Client: I want to learn what one patch of a bacterial YdeI/OmpD-associated family protein asks of a nanobody: the face made by its helices and the loops beside them. The sequences, each numbered straight along the chain, are these.
Target: MGKTGSKLKRERQPMPAFVEKALRKSDLFADYRSRPEYQQNDYLGWINQAKKQETKEKRLQQMLEELEKGGVYMKMSHPASAKQ
Starting nanobody: QVQLQESGGGLVQAGGSLRLSCAVSGIFDDSTMVYWYRQAPGKQRELVAIIGLSGSILYADSAKGRFTISRDNTKNTVYLQMDNLKPEDTAVYYCNAQRADDEYWGQGTQVTVSS

The predicted pose of the binder on its target:
């Protein structure tokens, strides 16, 4: 349970300012924080690994849409992450 | 410069098993996210399984309990083990990889499940 109880295999990713701003502006920061830690960190890692700002923004938009809809993660149905 | 090639498809009786492989030519490491998709005739392509950046694994409801995605970075290969196959699993199966700004697709491998 110890090493498997930590769901993160990578160090915590920093949240870039433009991501935090977008989450707050869309009123989705609480929805983001309600996601499992691996989803929070993998969304950030996915955005951060892109080198082009266009790609970072495209990935940010997908995260925002999935947080808004709820129950979706990386285009796959994830009922445990449904809103409410 | 990255190429993906699926293999291991074929014809199998319902209840049978197949193991799909996706050979990756090029950079393939823990920063590479990997996916399996499938597309049945006349249907939209659908996600089947994901290995995320943290190593987390997710399956579509249609695949849970029957399919297992895995990867071997030393062999540059992604696998999809499919057990207890059903006729509705008949589709072309595609592997997909994303790394940095890039996304790559294989050409697909046909899986046909007969009753």
């Amino acid at each position: 349970m110890g090493k498997t109880g930590s769901k993160l295999k990578r160090e915590r990713q920093p949240m870039p300012a433009f991501v935090e701003k977008a989450l707050r502006k869309s009123d989705l920061f609480a929805d983001y924080r309600s996601r499992p830690e691996y989803q929070q960190n993998d969304y950030l890692g996915w955005i951060n690994q892109a080198k082009k700002q266009e790609t970072k923004e495209k990935r940010l938009q997908q995260m925002l849409e999935e947080l808004e809809k709820g129950g979706v993660y990386m285009k796959m149905s994830h009922p445990a992450s449904a809103k409410q | 410069q990255v190429q993906l090639q699926e293999s291991g498809g074929g014809l199998v009786q319902a209840g049978g098993s197949l193991r799909l492989s996706c050979a990756v030519s090029g950079i393939f490491d823990d920063s590479t996210m990997v996916y399996w998709y499938r597309q049945a005739p006349g249907k939209q392509r659908e996600l089947v399984a994901i290995i995320g950046l943290s190593g987390s694994i997710l399956y579509a409801d249609s695949a849970k309990g029957r399919f297992t995605i895995s990867r071997d970075n030393t062999k540059n290969t992604v696998y999809l083990q499919m057990d207890n196959l059903k006729p509705e699993d008949t589709a072309v199966y595609y592997c997909n990889a994303q790394r940095a700004d890039d996304e790559y697709w294989g050409q697909g491998t046909q899986v046909t499940v007969s009753s």
What does the nanobody cover?

Consultant: Mostly a helical face bearing the target's Tyr38, Asp42, Gly45, Trp46, Gln49, Thr55 and Arg59, flanked by loops with Arg10, Ala50 to Lys52, and Tyr73 to Met76. It mixes aromatic and greasy side chains with many positive charges. On the binder, Met33 and Leu53 rest on Trp46, Ile50 and Leu47 reach Met76, Ser54 hydrogen-bonds to Asp42, and Asp101 sits among the lysines. Both structures and binding outcomes here are computed, by scoring modelled interfaces; none is measured.

Client: The first step is Leu58→Val, in CDR2. How does predicted affinity change?

Consultant: Predicted affinity holds roughly steady, so the starting design remains the current lead. Leu58 packs on the target's Tyr73 and His78; Val58 keeps Tyr73, gives up His78 and touches Tyr38 and Met76. Both side chains are greasy, which probably explains why the swap costs little.

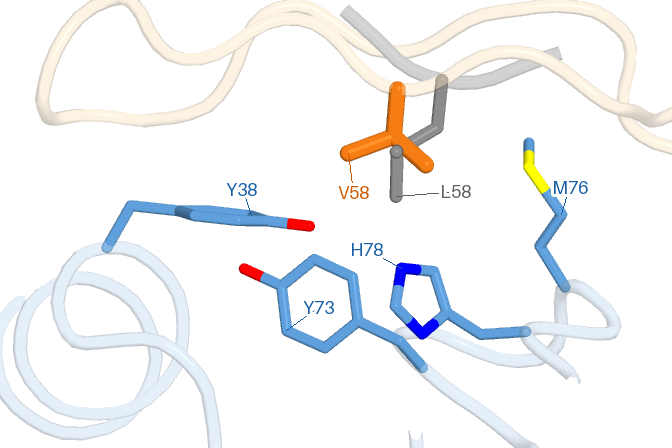
Leu58→Val beside the target's Tyr38, Tyr73, Met76 and His78, with the old side chain gray, the new one orange and the target blue. Only one of the repeated predictions is pictured each time, with dashes for its possible hydrogen bonds; the text goes by what most predictions agree on, which may be fewer bonds.

Client: Next, Ser56→His, also in CDR2. Briefly, what does it do to binding?

Consultant: It improves it, by prediction, and His56 enters the current lead. Ser56 packs on the target's Tyr38 and hydrogen-bonds to Asp42. His56 loses that bond but still packs on Tyr38, while Leu47 lets go of Lys75. The likely benefit is an aromatic ring against an aromatic neighbour.

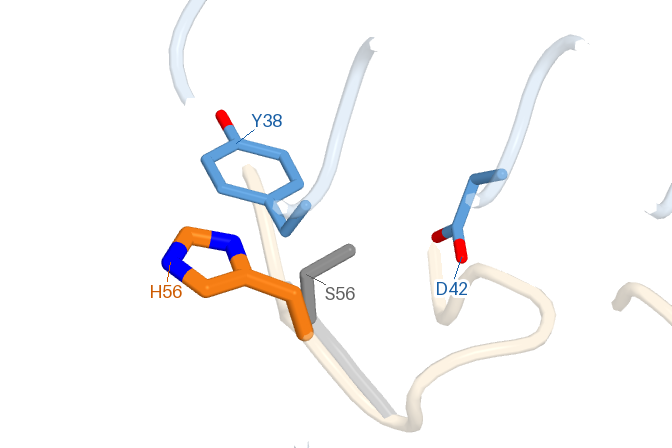
Ser56→His near the target's Tyr38 and Asp42.

Client: Now two substitutions together: Ile50→Arg in CDR2 and Asp101→Glu in CDR3. Do they tighten or loosen the modelled complex?

Consultant: They loosen it by a wide margin in the model, and the current lead stays. Arg50 still packs on the target's Met76 and adds Met74. Glu101 keeps its bonds to the backbone of Lys51 and Lys52 but loses the one to Thr55. Elsewhere, Leu58 leaves His78 and Gln98 loses its bond to Trp46. A charged arginine among methionines is a plausible culprit, but the pair can't be separated here.

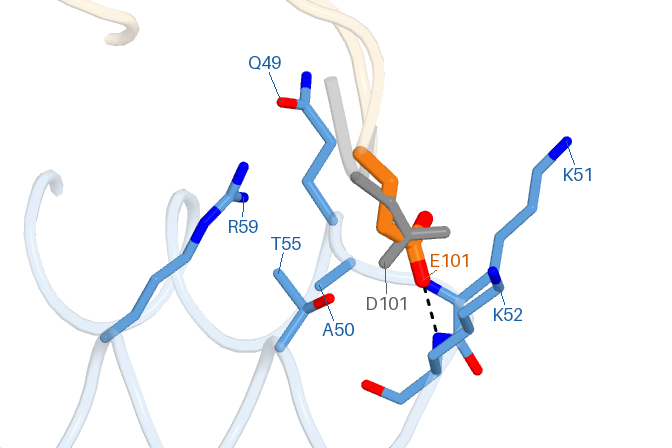
Asp101→Glu among the target's Gln49, Ala50, Lys51, Lys52, Thr55 and Arg59.

Client: Take Asp101→Asn by itself. Is that variant an upgrade or a downgrade?

Consultant: Neither; it is a predicted sideways move, and Asp101 stays. Asn101 still packs on the target's Ala50, Lys51, Lys52 and Thr55 and still bonds to the backbone of both lysines. The bond to Thr55 goes, as does one from Leu53's backbone to Asp42. Asparagine is close to aspartate in size, so the negative charge seems not to be essential here.

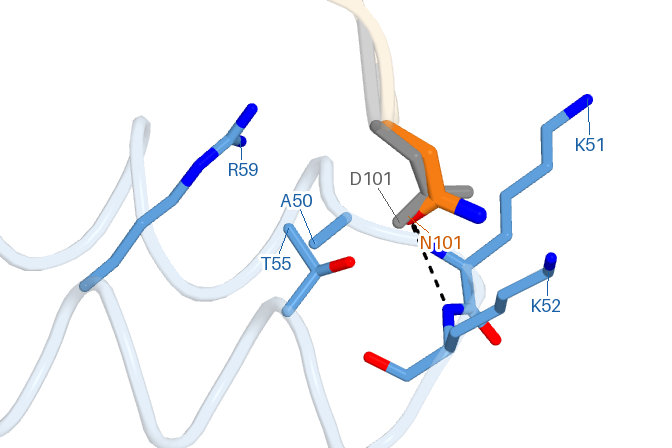
Asp101→Asn near the target's Ala50, Lys51, Lys52, Thr55 and Arg59.

Client: The next step pairs Tyr35→Phe in CDR1 with Gly52→Gln in CDR2. Is binding preserved, improved or reduced?

Consultant: Preserved, as far as the prediction can tell, and neither substitution is adopted. Tyr35 has only a slight contact with the target's Met74, and Phe35 has no lasting one. Gln52 gains both packing and a hydrogen bond on Tyr73, where Gly52 only grazes Asp42. Against that, Leu53's backbone bond to Asp42 and Leu58's contact with His78 disappear. Gains and losses may simply offset.

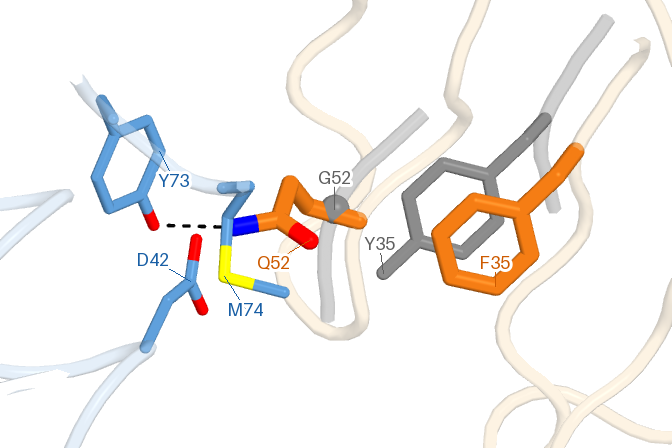
Gly52→Gln and Tyr35→Phe near the target's Asp42, Tyr73 and Met74.

Client: What about Met33→Tyr in CDR1? Describe the change in affinity.

Consultant: Predicted affinity falls sharply, so Met33 stays. Met33 packs on the target's Trp46 and Met74. Tyr33 keeps both and even adds a hydrogen bond to the backbone of Asp42. The contacts therefore don't explain the drop; a bulkier, more polar side chain may simply sit poorly there.

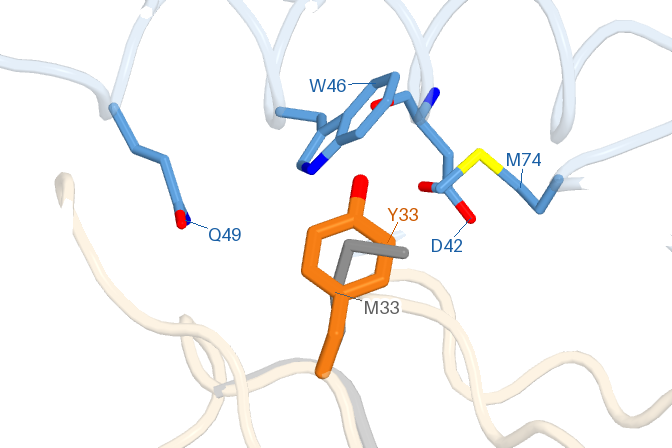
Met33→Tyr near the target's Asp42, Trp46, Gln49 and Met74.

Client: Then Gly55→Glu and Tyr59→Lys, both in CDR2. Briefly, what happens to binding?

Consultant: The pair is predicted to impair it, and the current lead is unchanged. Position 55 has no steady target contact before or after. Position 59 only brushes the target's Met76, as tyrosine or as lysine. Asp30 even gains a backbone bond to Arg10. Trading an aromatic ring for a charge beside Met76 may hurt, but the contacts don't settle it.

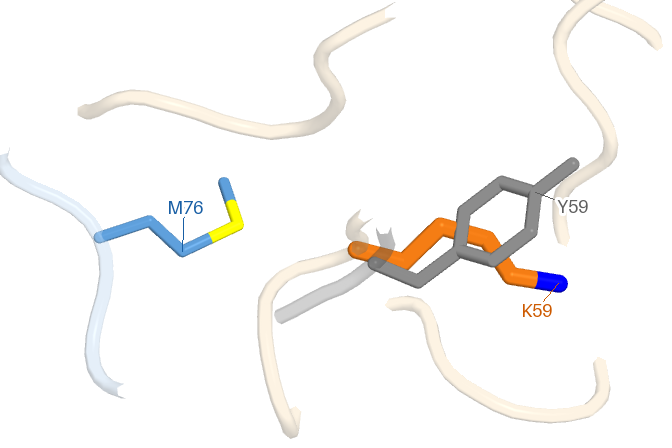
Tyr59→Lys beside the target's Met76.

Client: A triple step now: Leu53→Lys, His56→Lys and Asp101→Asn. Does it tighten or loosen the modelled complex?

Consultant: It loosens it, and by a lot, so the current lead holds. Before the change, Leu53 packs on the target's Gly45 and Trp46 and its backbone bonds to Arg10 and Asp42; His56 packs on Tyr38; Asp101 grips the lysine loop. Afterwards the model can't place any of the three reliably, so no new contacts can be read. Asp101→Asn alone costs little in this same lead, which points suspicion at the two lysines, perhaps because charge replaces greasy and aromatic surface.

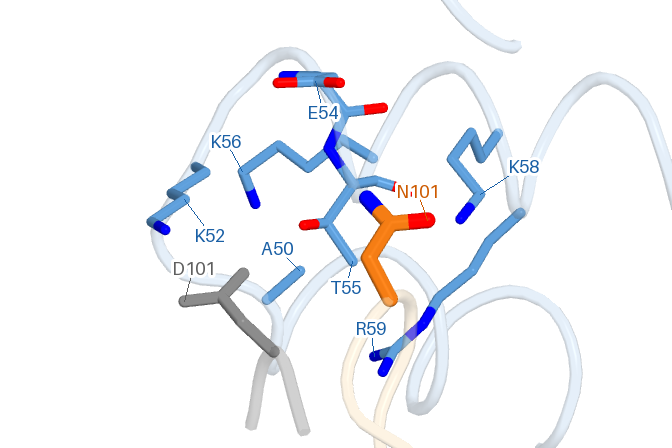
Asp101→Asn laid onto the earlier design's pose, near the target's Ala50, Lys52, Glu54, Thr55, Lys56, Lys58 and Arg59.

Client: Ala100→Ser, in CDR3: upgrade or downgrade?

Consultant: Neither, on the prediction; it is a sideways move and Ala100 remains. The backbone at position 100 hydrogen-bonds to the target's Gln49 and Arg59, and it does so with either residue. Since the backbone makes these contacts, a small change of side chain would be expected to matter little.

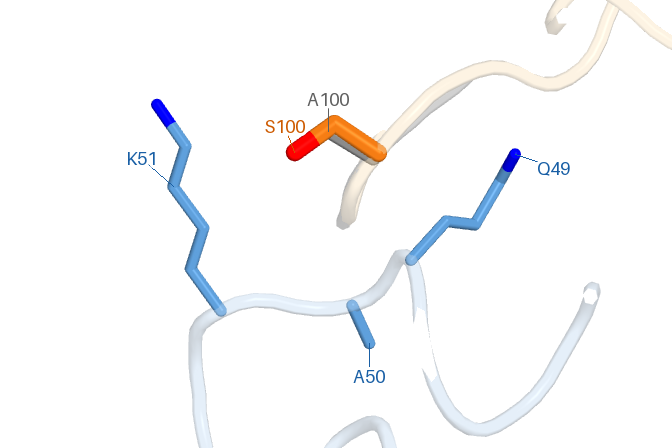
Ala100→Ser near the target's Gln49, Ala50 and Lys51.

Client: Back to position 56, with His56→Arg. Is binding preserved, improved or reduced?

Consultant: Reduced, according to the model, so His56 stays. Arg56 still packs on the target's Tyr38. Leu47 gains Lys75 and Ile50 gains Met74, while Leu53's backbone loses its bond to Asp42. Arginine is larger and firmly charged, and that may suit the spot beside Tyr38 less well than histidine's ring.

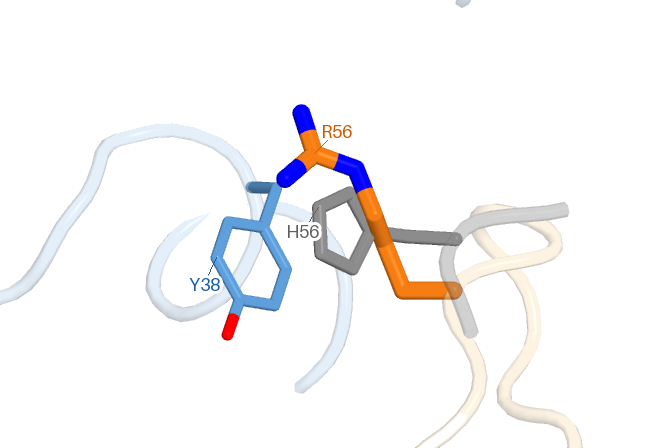
His56→Arg beside the target's Tyr38.

Client: Three CDR2 substitutions next: Ile50→Val, Gly52→Ser and Ser54→Pro. How does affinity change?

Consultant: Predicted affinity holds about steady, and none of the three is carried forward. Val50 still packs on the target's Met76, and Ser52 merely grazes Tyr73. Pro54 gives up both hydrogen bonds to Asp42 and packs on Arg10 instead. Leu53 also loses its Asp42 bond and its Gly45 contact, and Asp101 no longer packs on Thr55. In return, Tyr35 bonds to the backbone of Met74 and packs on Lys75, which Leu47 also reaches. These new contacts may make up for the lost ones.

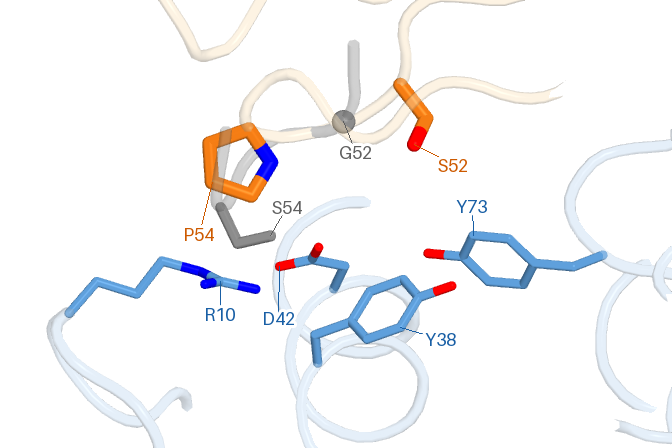
Ser54→Pro and Gly52→Ser near the target's Arg10, Tyr38, Asp42 and Tyr73.

Client: Now Gly52→Val in CDR2 with Gln98→Glu in CDR3. Briefly, what is the effect on binding?

Consultant: The two together improve it, the model predicts, and both join His56 in the current lead. Val52 packs on the target's Tyr73, where Gly52 only grazes Asp42. Glu98 keeps the hydrogen bond to Trp46, now packs on it too, and forms a salt bridge with Arg59. Leu47, Ile50 and Leu58 gain contacts with Lys75, Met74 and Met76, though Leu53's backbone loses Asp42. Added greasy contact and paired charges both fit the gain, but the step can't divide the credit.

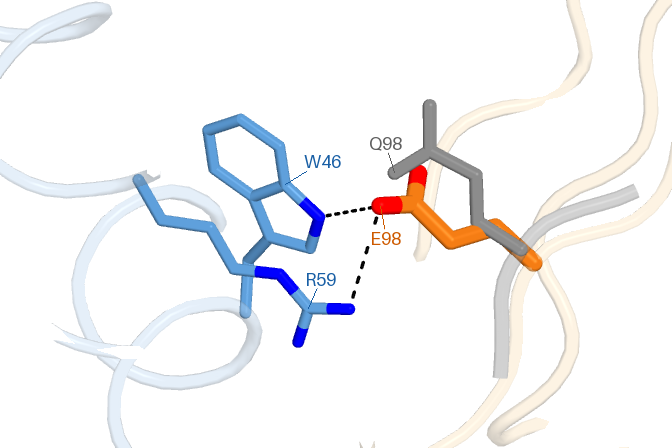
Gln98→Glu near the target's Trp46 and Arg59.

Client: Would Val52→Phe tighten or loosen the modelled complex?

Consultant: It loosens it greatly in the model, so Val52 stays. Phe52 keeps the packing on the target's Tyr73 and adds Met74. Meanwhile Leu47 loses Lys75 and Ile50 loses Met74. The large ring perhaps takes space that its neighbours need.

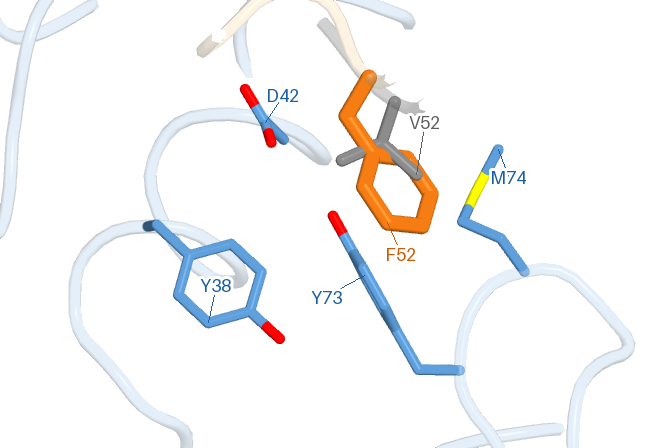
Val52→Phe near the target's Tyr38, Asp42, Tyr73 and Met74.

Client: Another triple: His56→Ser, Glu98→Gln and Ala100→Glu. Upgrade or downgrade?

Consultant: A downgrade, by prediction, and the current lead stands. Ser56 still packs on the target's Tyr38. Gln98 keeps its hydrogen bond to Trp46 but loses the packing there and the salt bridge with Arg59. Glu100 keeps its backbone bonds to Gln49 and Arg59 and gains a salt bridge with Lys51, which evidently doesn't rescue the set. Losing the charge pair with Arg59 may contribute, but the three aren't separated.

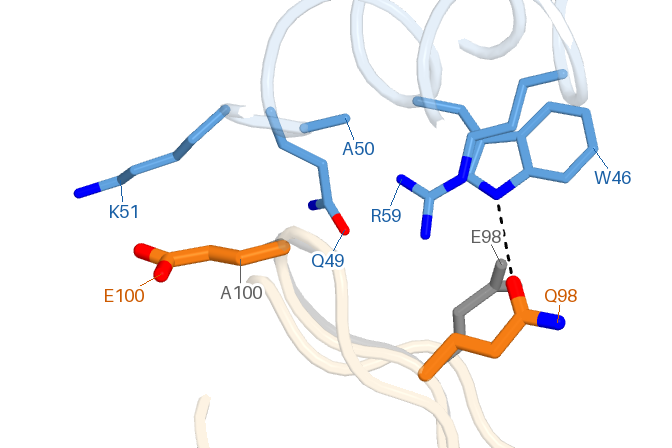
Ala100→Glu and Glu98→Gln near the target's Trp46, Gln49, Ala50, Lys51 and Arg59.

Client: Next, Ser31→Lys and Met33→Ile in CDR1, with Ile57→Thr in CDR2. Is binding preserved, improved or reduced?

Consultant: Improved, the model predicts, and all three enter the current lead. Position 31 bonds to the target's Gln49 through its backbone, before and after. Ile33 still packs on Trp46 but drops Met74, and position 57 has no steady target contact either way. The listed contacts don't account for the gain, and it can't be assigned to any one of the three.

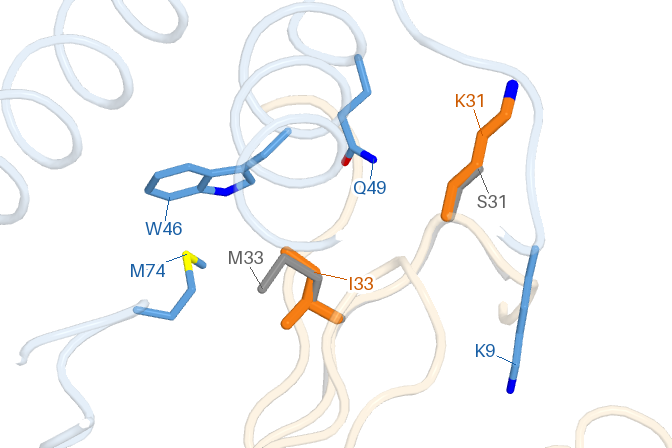
Met33→Ile and Ser31→Lys near the target's Lys9, Trp46, Gln49 and Met74.

Client: Ser54→Thr, in CDR2: what change in affinity?

Consultant: Predicted affinity falls, so Ser54 stays. Thr54 keeps both hydrogen bonds to the target's Asp42 and the packing on Tyr38, and adds packing on Arg10 and Asp42. The one listed loss is Leu53's backbone bond to Arg10. That may matter, but the contacts give no firm explanation.

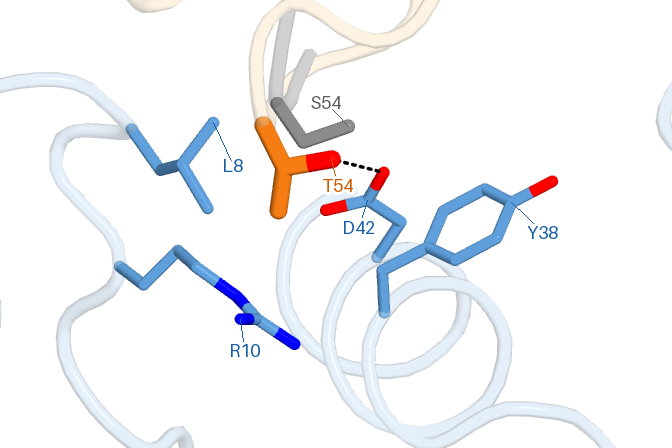
Ser54→Thr near the target's Leu8, Arg10, Tyr38 and Asp42.

Client: Then Lys31→Ser and Ile33→Met, which restore the starting residues, together with Val52→Leu. Briefly, what happens to binding?

Consultant: The set impairs it badly, on the model's prediction, and the current lead is kept. Ser31 retains the backbone bond to the target's Gln49, and Met33 still packs on Trp46. Leu52 holds Tyr73 and gains Met74 but leaves Tyr38, and Leu47 loses Lys75. Leucine's extra bulk may disturb the fit, though the blame can't be apportioned among the three.

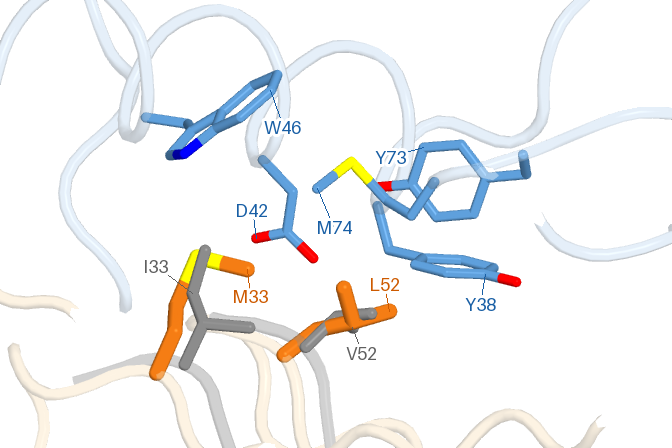
Val52→Leu and Ile33→Met near the target's Tyr38, Asp42, Trp46, Tyr73 and Met74.

Client: And Lys31→Tyr with Val52→Leu? Tighter or looser?

Consultant: The modelled complex loosens, and neither substitution is adopted. Tyr31 keeps the backbone bond to the target's Gln49. Leu52 packs on Tyr38 and Tyr73 and adds Met74, while Ser54 loses its packing on Tyr38. Here too, the larger side chain at 52 may crowd its neighbours, but Tyr31 could share the blame.

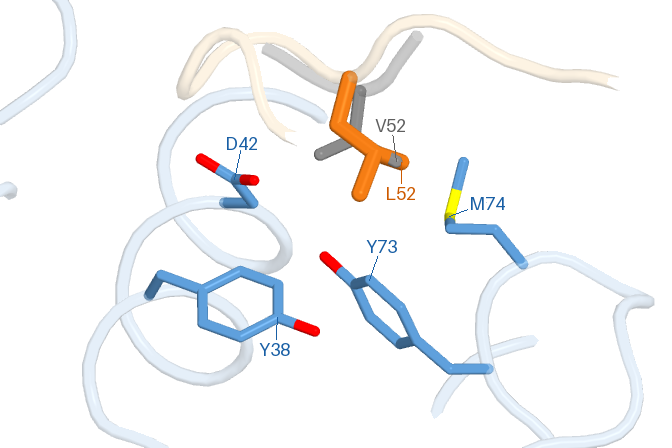
Val52→Leu near the target's Tyr38, Asp42, Tyr73 and Met74.

Client: His56→Ser with Glu98→Gln: upgrade or downgrade?

Consultant: A predicted downgrade, so both residues stay. Ser56 now only grazes the target's Tyr38. Gln98 keeps its hydrogen bond to Trp46 but loses the packing and the salt bridge with Arg59. The same pair also loses ground alongside Ala100→Glu, so that glutamate isn't needed to explain a loss. Giving up the charge opposite Arg59 is a reasonable suspect, though the pair remains unseparated.

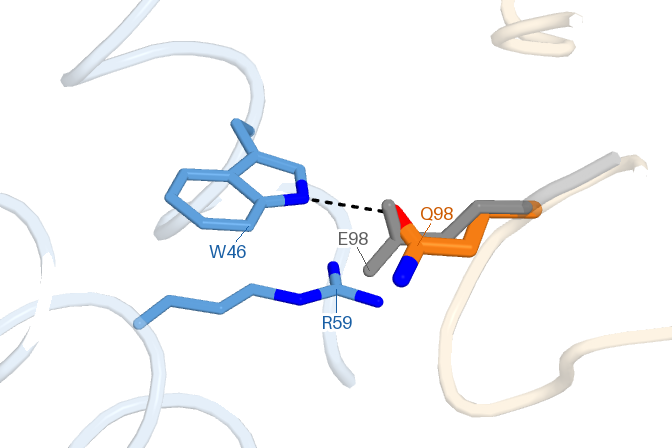
Glu98→Gln near the target's Trp46 and Arg59.

Client: Which design comes out best overall, then?

Consultant: The current lead from the Ser31→Lys, Met33→Ile and Ile57→Thr step, which also carries Ser56→His, Gly52→Val and Gln98→Glu. It is predicted to bind far better than the starting design, with a confidently modelled interface.
Final nanobody: QVQLQESGGGLVQAGGSLRLSCAVSGIFDDKTIVYWYRQAPGKQRELVAIIVLSGHTLYADSAKGRFTISRDNTKNTVYLQMDNLKPEDTAVYYCNAERADDEYWGQGTQVTVSS

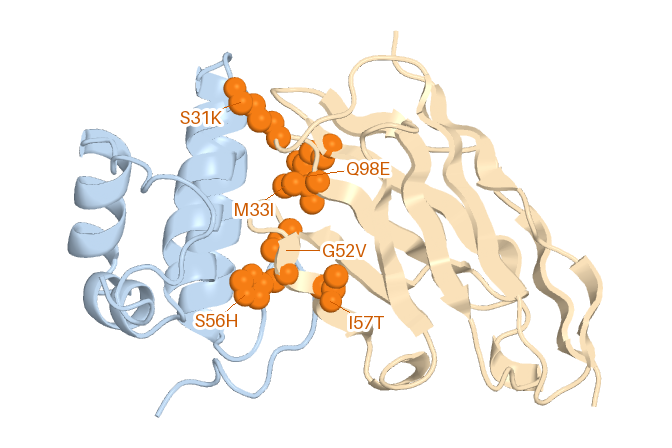
The whole final complex, with the target pale blue, the binder pale orange and the side chains that differ from the start shown as orange spheres.

Client: So what does this target want from a binder?

Consultant: The predictions favor greasy side chains of the right size over the target's Trp46, Tyr73 and methionines. Leu53 and Ile50 serve there; the sets that put lysine at 53 or arginine at 50 fare very poorly, though other changes come with them. Position 33 suits methionine or isoleucine, and tyrosine is strongly disfavored. At 52, valine belongs to a winning pair, phenylalanine alone is far worse, and leucine appears only in losing sets. Position 58 tolerates leucine or valine.

Beside Tyr38, histidine at 56 is favored over serine and arginine. At 98, glutamate can pair with Arg59 while holding Trp46; the evidence is consistent but always comes with another change. Ser54, bonded to Asp42, is better kept than changed to threonine, although proline is tolerated within one mixed set.

At 101, a side chain that bonds to the backbone of Lys51 and Lys52 is useful, and aspartate or asparagine will do. Positions 31 and 100 work through their backbones, so their side chains matter less clearly: serine is tolerated at 100, and lysine at 31 is part of a winning set. Above all, avoid excess bulk at 52 and positive charge at 56, and don't judge a substitution by its number of contacts: several here gain contacts and are still predicted to bind worse.